Interviewer: The target is phosphopantetheine adenylyltransferase from a Planctomycetota bacterium.

Target sequence: MKNGEPAKGDVKIRRVSQTPRALYPGTFDPITLGHLDLIRRGVDLFGSLCVAVARNDSKTPLFSVEERLDMIRAETRELPGVSVESFGGLVVEYCRLRGIPTILRGVRTASDFEYEFRMALTNRVLNEGVETVFVMPNESYAYLSSSLIKEVYSSGGDLTRFLTPSVHERLLRRLRRP

Starting minibinder: MKKKLYKLKIYLVSQDPDGKIYTKEIKIKFRDDDDDIEKIEKELKRAIKEFYSFLRKLRRRRRR

Folding the sequences together gives this model.
Amino acid sequence: MKNGEPAKGDVKIRRVSQTPRALYPGTFDPITLGHLDLIRRGVDLFGSLCVAVARNDSKTPLFSVEERLDMIRAETRELPGVSVESFGGLVVEYCRLRGIPTILRGVRTASDFEYEFRMALTNRVLNEGVETVFVMPNESYAYLSSSLIKEVYSSGGDLTRFLTPSVHERLLRRLRRP
Amino acid sequence: MKKKLYKLKIYLVSQDPDGKIYTKEIKIKFRDDDDDIEKIEKELKRAIKEFYSFLRKLRRRRRR
């Protein structure tokens, strides 16, 4: 038994079209600077990351799934190791279908963590092949849900601190419609 | 009757703005019944508070 030796077959080009090492699921309606921070960290931690848009949208999504995918792809074009997909149903079933061993989640508060912890236990029961990694956000980046984005906009708040210029412009066009 | 034993690894990860990464691995064993889950949550909550406390102390030292 040779536990100290590298596995034979490391000559493969895994970063090209291989199964991502981690999945970052979310609504991304739209992608924010906080999301991008976690995506960069996920690539740093795992080498390859699938950003997965959940098709089970909120009652009133701001953007279609395809629009959200397009925005994420545009914002991550310069990040090697990022793939962008959508999925329906349970996150752990998507992980099983894709052979992805890890779910990446961001948590900010104790309340967020308790919910995410119970989800991690449930996901383990449903798929023993999946681990959950919790990443705490950098204090410099706001972590903003899409519902909070809508509240800030309707209250006259400034969203430029939460979004890239491109995403911000797209958001203003969507919210200023007739 | 008898409940299956599950093993779960949870990783807590924090990254400083300069890119330095701090990681804590927490290993959990649990069954599908309720009498162990509340105890595990309490222990995990303590571990998380300890990790946050460690990070706060470390970040204070780096500022100095």

Designer: All structures and shifts in binding here are predictions, not measurements.

Interviewer: The binder's Lys7 hydrogen-bonds through its backbone to target Arg124, Leu8 touches target Ala120, Leu121 and Arg124, and Leu12 meets target Phe113 and Phe134. Do K7L, L8K and L12R make it stick better?

Designer: No, predicted binding worsens, with no reliable placement. Putting charges against greasy surfaces may be responsible.

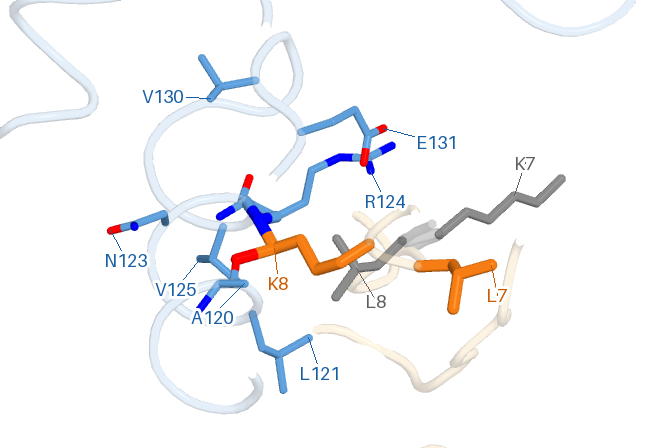
L8K and K7L near target Leu121 and Arg124, with old side chains gray, new ones orange and target residues blue. Each close-up shows one of several predicted models, with close polar atoms joined by dashes; some don't hold up in repeat predictions, and the text doesn't count them.

Interviewer: Binder Tyr6 lies against target Arg124, Val125 and Glu128, and Phe51 against target Met136. Would Y6G with F51Y hurt the grip?

Designer: Yes, modelled binding weakens and the pose is uncertain. Glycine removes the ring and may loosen the first strand.

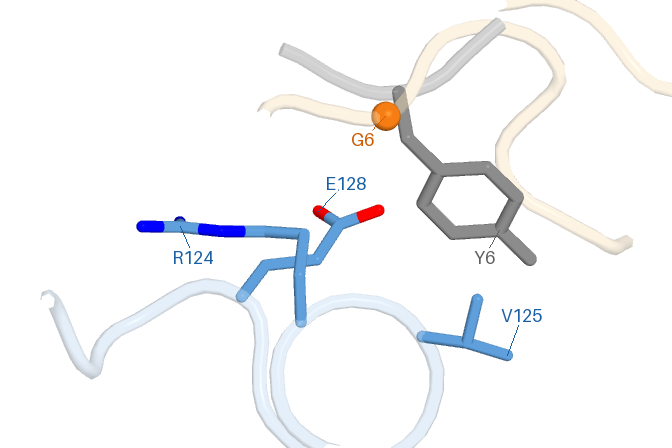
Y6G overlaid on the earlier pose, near target Arg124, Val125 and Glu128.

Interviewer: Should K9E, P17A and F51V go into affinity maturation? The binder's Lys9 touches and backbone-bonds to target Glu131, Pro17 has no stable contact, and Phe51 meets target Met136.

Designer: No, they seem to undermine predicted binding, leaving the docking unclear. An acid beside Glu131 may be repelled.

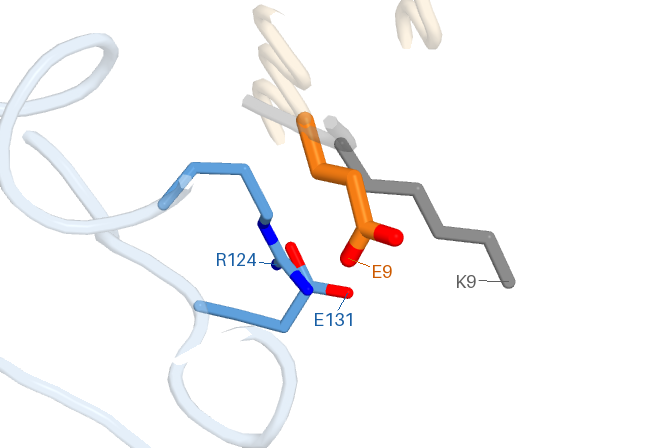
K9E overlaid on the earlier pose, near target Arg124 and Glu131.

Interviewer: Binder Val13 touches target Leu45 and pairs backbones with target Phe134 and Met136. Is V13P, with F51L at the Met136 contact, likely to strengthen binding?

Designer: No, it is expected to weaken it, and no dependable pose emerges. Proline lacks an amide hydrogen, so it could disrupt the strand pairing.

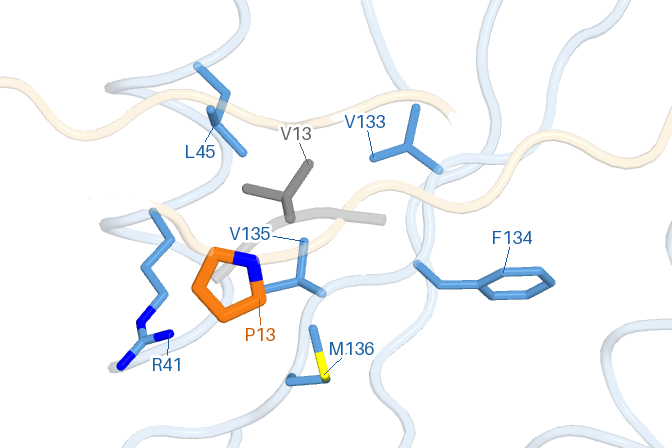
V13P overlaid on the earlier pose, near target Leu45, Phe134 and Met136.

Interviewer: Are V13K and F30L likely to hurt? Besides that valine, they replace binder Phe30, which covers target Leu121, Arg124 and Val125.

Designer: Yes, the prediction is worse, with an unsettled pose. Lysine may suit Leu45 poorly, and leucine may cover less than the ring.

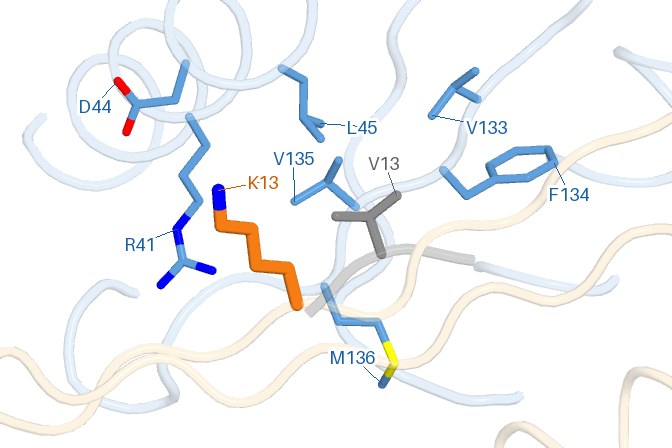
V13K near target Leu45, Phe134 and Met136.

Interviewer: Binder Ser14 only grazes target Met136. Does S14V, with F30Y at the Leu121, Arg124 and Val125 patch, improve sticking?

Designer: No, computed binding falls and the placement is doubtful. Perhaps that patch disfavors a hydroxyl, though either change could be responsible.

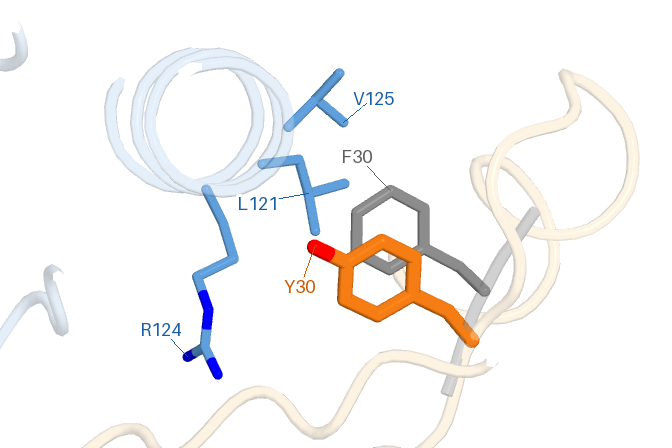
F30Y near target Leu121, Arg124 and Val125.

Interviewer: Would L8V and I21F hurt the grip? Binder Leu8 touches target Ala120, Leu121 and Arg124, and Ile21 touches target Leu45.

Designer: No, predicted binding holds steady, so the starting design remains the baseline. Val8 keeps only Arg124, while Phe21 adds target Asp44. Gains and losses may cancel.

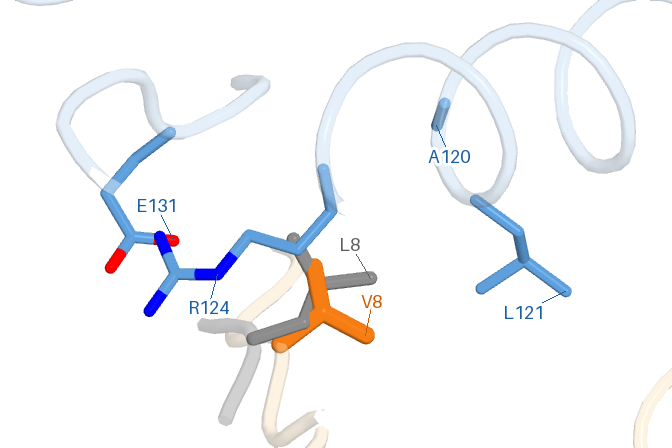
L8V near target Ala120, Leu121 and Arg124.

Interviewer: Should Y6W and I37F go forward? Binder Tyr6 rests on target Arg124, Val125 and Glu128, and Ile37 on target Leu121.

Designer: No, modelled binding suffers, without a trustworthy pose. The larger side chains may crowd this region.

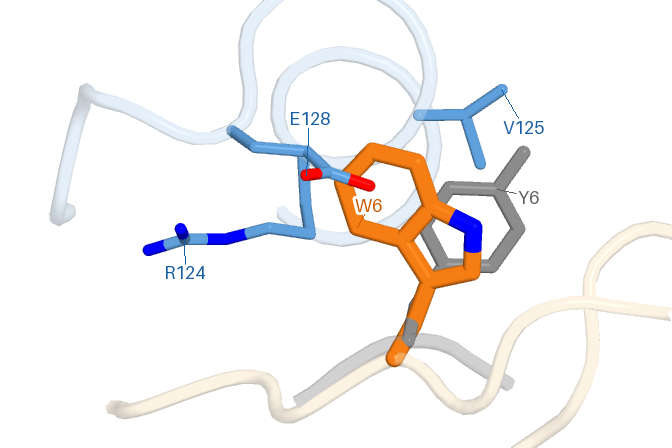
Y6W overlaid on the earlier pose, near target Arg124, Val125 and Glu128.

Interviewer: Binder Ile21 meets target Leu45, while Glu41 touches target Phe117 and salt-bridges to target Arg118. Are I21Y and E41V likely to strengthen binding?

Designer: Yes, predicted binding improves, making this the baseline. Tyr21 keeps Leu45 and hydrogen-bonds to target Asp44, which phenylalanine's side chain cannot do. Val41 gives up the salt bridge and nestles against target Glu114 and Arg118. Either could supply the gain.

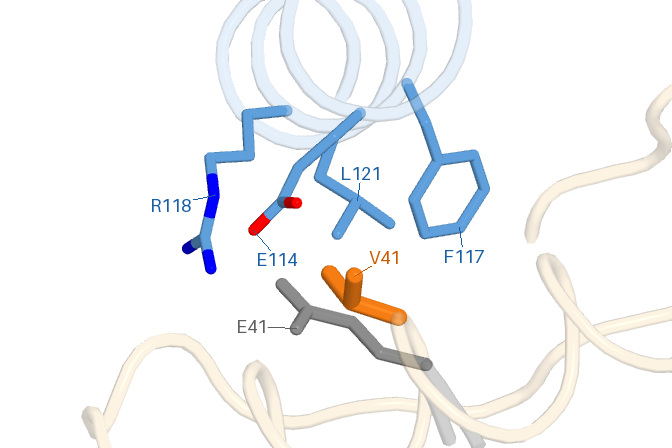
E41V near target Glu114, Phe117 and Arg118.

Interviewer: Are S14D and Y52M likely to hurt? Binder Ser14 brushes target Met136, while Tyr52 touches it and hydrogen-bonds to target Arg108's backbone.

Designer: No, the computed interaction stays about level, and neither is kept. Both still meet Met136. Asp14 gains a salt bridge to target Arg41, perhaps offsetting the lost hydrogen bond.

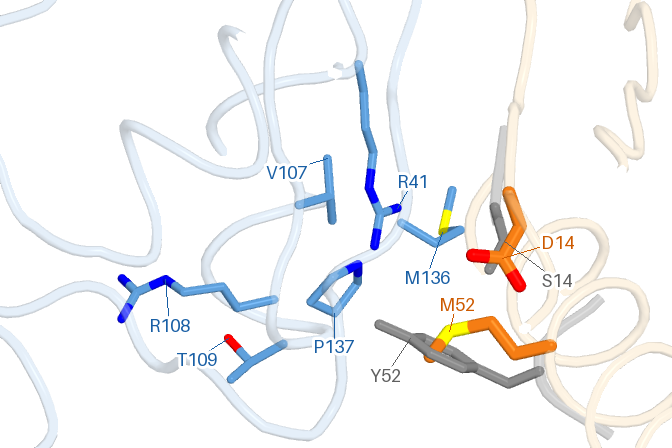
Y52M and S14D near target Arg41, Arg108 and Met136.

Interviewer: Binder Tyr11 touches target Val133 and pairs backbones with target Phe134, Phe30 covers its usual patch, and Ile48 meets target Phe113. Do Y11W, F30L and I48K help it stick?

Designer: No, predicted binding is far worse, and the docking is unreliable. Burying lysine against Phe113 could be costly, as could losing the Phe30 ring.

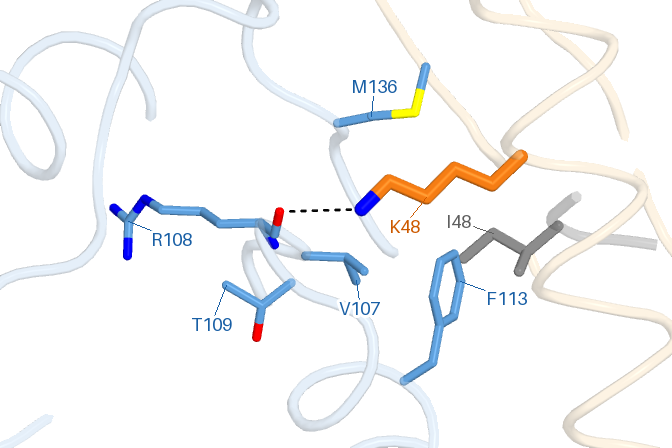
I48K near target Phe113 and Met136.

Interviewer: Would L8S and I48L hurt the grip? Binder Leu8 still touches target Ala120, Leu121 and Arg124, and Ile48 target Phe113.

Designer: No, modelled binding improves greatly, and this becomes the baseline. The binder shifts position. Ser8 keeps Arg124 and hydrogen-bonds to target Glu131, while Leu48 spans target Phe113 and Met136. A small polar residue and a reshaped hydrophobe may together seat it better.

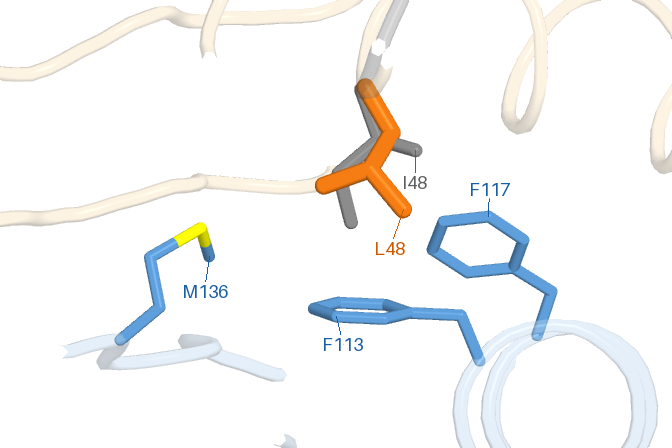
I48L near target Phe113, Phe117 and Met136, with the old binder overlaid on the new pose.

Interviewer: Should K7E, Q15E and Y52R go into maturation? Binder Lys7 backbone-bonds to target Arg124, Gln15 hydrogen-bonds to target Arg41, and Tyr52 now touches target Phe113.

Designer: They are optional, since predicted binding seems unaffected, and the baseline stands. Glu7 keeps the backbone bond, and Arg52 meets target Met136. Glu15 salt-bridges to Arg41 but sits near target Asp44, whose like charge may cancel the benefit.

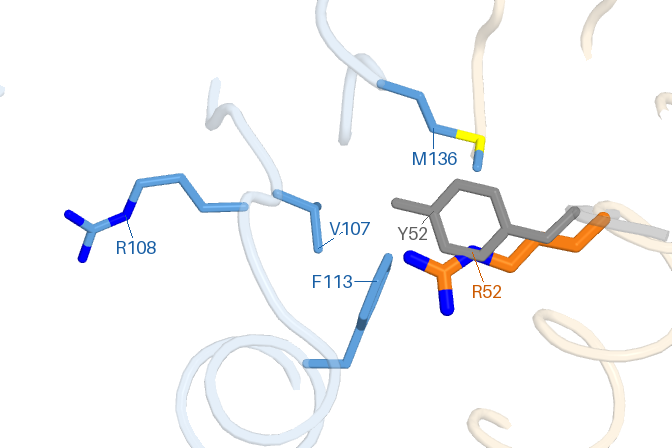
Y52R near target Phe113 and Met136.

Interviewer: Are Q15E, Y52M and L55M likely to strengthen binding? Binder Gln15 and Tyr52 have those same partners, and Leu55 has no lasting one.

Designer: No, the prediction is about neutral, so none is kept. Glu15 again salt-bridges to target Arg41, Met52 touches target Met136, and Met55 stays unengaged. Trading a hydrogen bond for a salt bridge apparently adds little here.

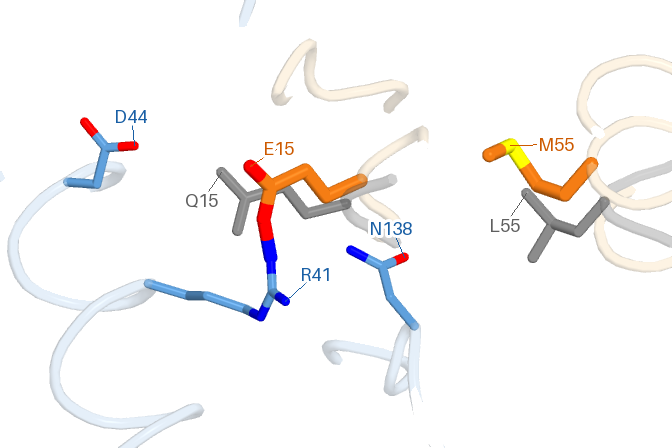
Q15E and L55M with target Arg41, Asp44 and Asn138.

Interviewer: Binder Leu12 now touches target Phe134 and Met136, Tyr22 has no regular contact, and Ile28 skims target Leu121. Are L12F, Y22T and I28V likely to hurt?

Designer: No, they help predicted binding and form the new baseline. Phe12 keeps both partners and adds target Phe117, while the other two remain peripheral. The ring plausibly fills this aromatic patch better, though no variant isolates it.

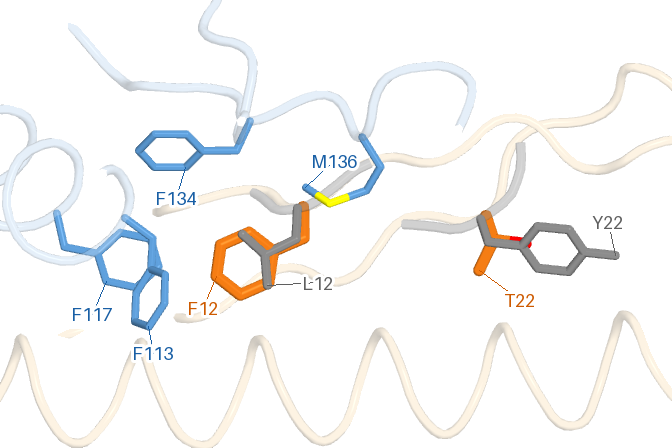
L12F and Y22T with target Phe117, Phe134 and Met136.

Interviewer: Do S8W and V13W make it stick better? Binder Ser8 contacts target Arg124 and Glu131, and Val13 touches target Leu45 while pairing with Phe134 and Met136.

Designer: No, computed binding drops sharply, with no convincing pose. Such bulky rings may keep the strands apart.

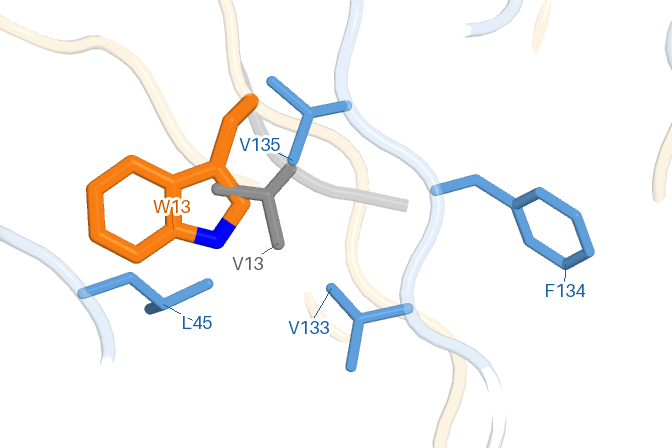
V13W near target Leu45, Val133 and Phe134.

Interviewer: Would F30L and V41I hurt the grip? Binder Phe30 covers target Leu121, Arg124 and Val125, and Val41 touches target Phe117 and Arg118.

Designer: Yes, predicted binding is much weaker. Ile41 adds target Glu114 and Leu121, but Leu30 keeps only Leu121, and binder Asp32 loses Val125. Uncovering that patch is a plausible cause: every variant replacing Phe30 fares worse, though always alongside other changes.

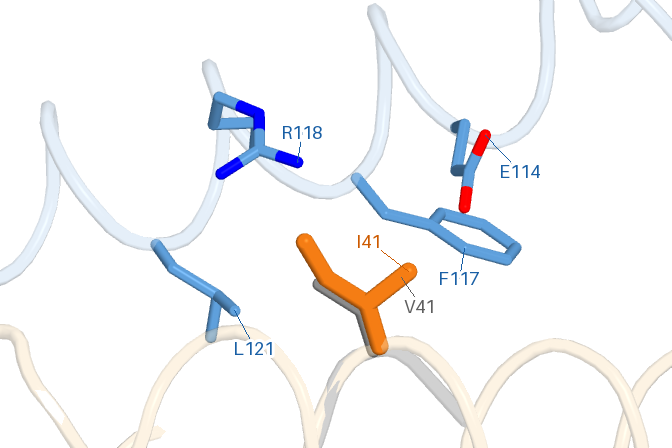
V41I near target Glu114, Phe117, Arg118 and Leu121.

Interviewer: Which design is best overall?

Designer: The one carrying L8S, L12F, I21Y, Y22T, I28V, E41V and I48L. It is predicted to bind far better than the start, with a confidently modelled interface.

Final sequence: MKKKLYKSKIYFVSQDPDGKYTTKEIKVKFRDDDDDIEKIVKELKRALKEFYSFLRKLRRRRRR

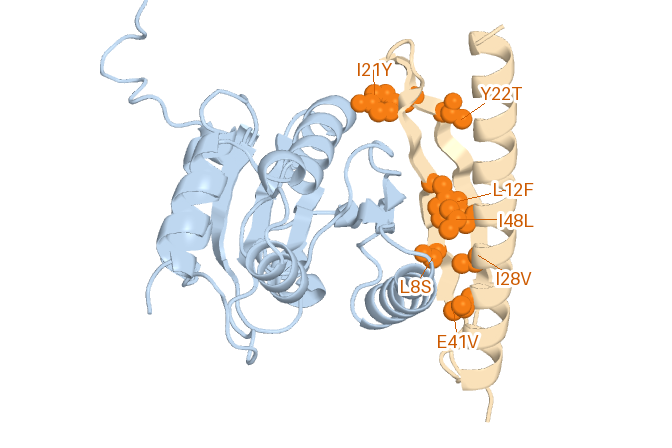
The final complex, with the target pale blue, the binder pale orange and changed side chains as orange spheres.

Interviewer: What does this target want from a binder?

Designer: The predictions favor a strand whose residues 7 to 13 make backbone bonds to target Arg124 and the stretch from Glu131 to Met136, with small, polar Ser8 by Glu131 and compact Val13 by Leu45. They favor hydrophobic cover for target Phe113, Phe117, Phe134 and Met136, supplied by binder Phe12, Val41, Leu48 and Phe51. At the flanks, binder Phe30 and Tyr6 surround target Val125, and Tyr21 offers a ring to Leu45 and a hydroxyl to Asp44.

They disfavor proline at binder position 13, tryptophan at 8 or 13, charges facing the hydrophobic surfaces, and replacing Tyr6, Phe30 or Phe51. New salt bridges to target Arg41 bring no clear predicted gain. Because every variant combines changes, these preferences for individual positions remain inferences.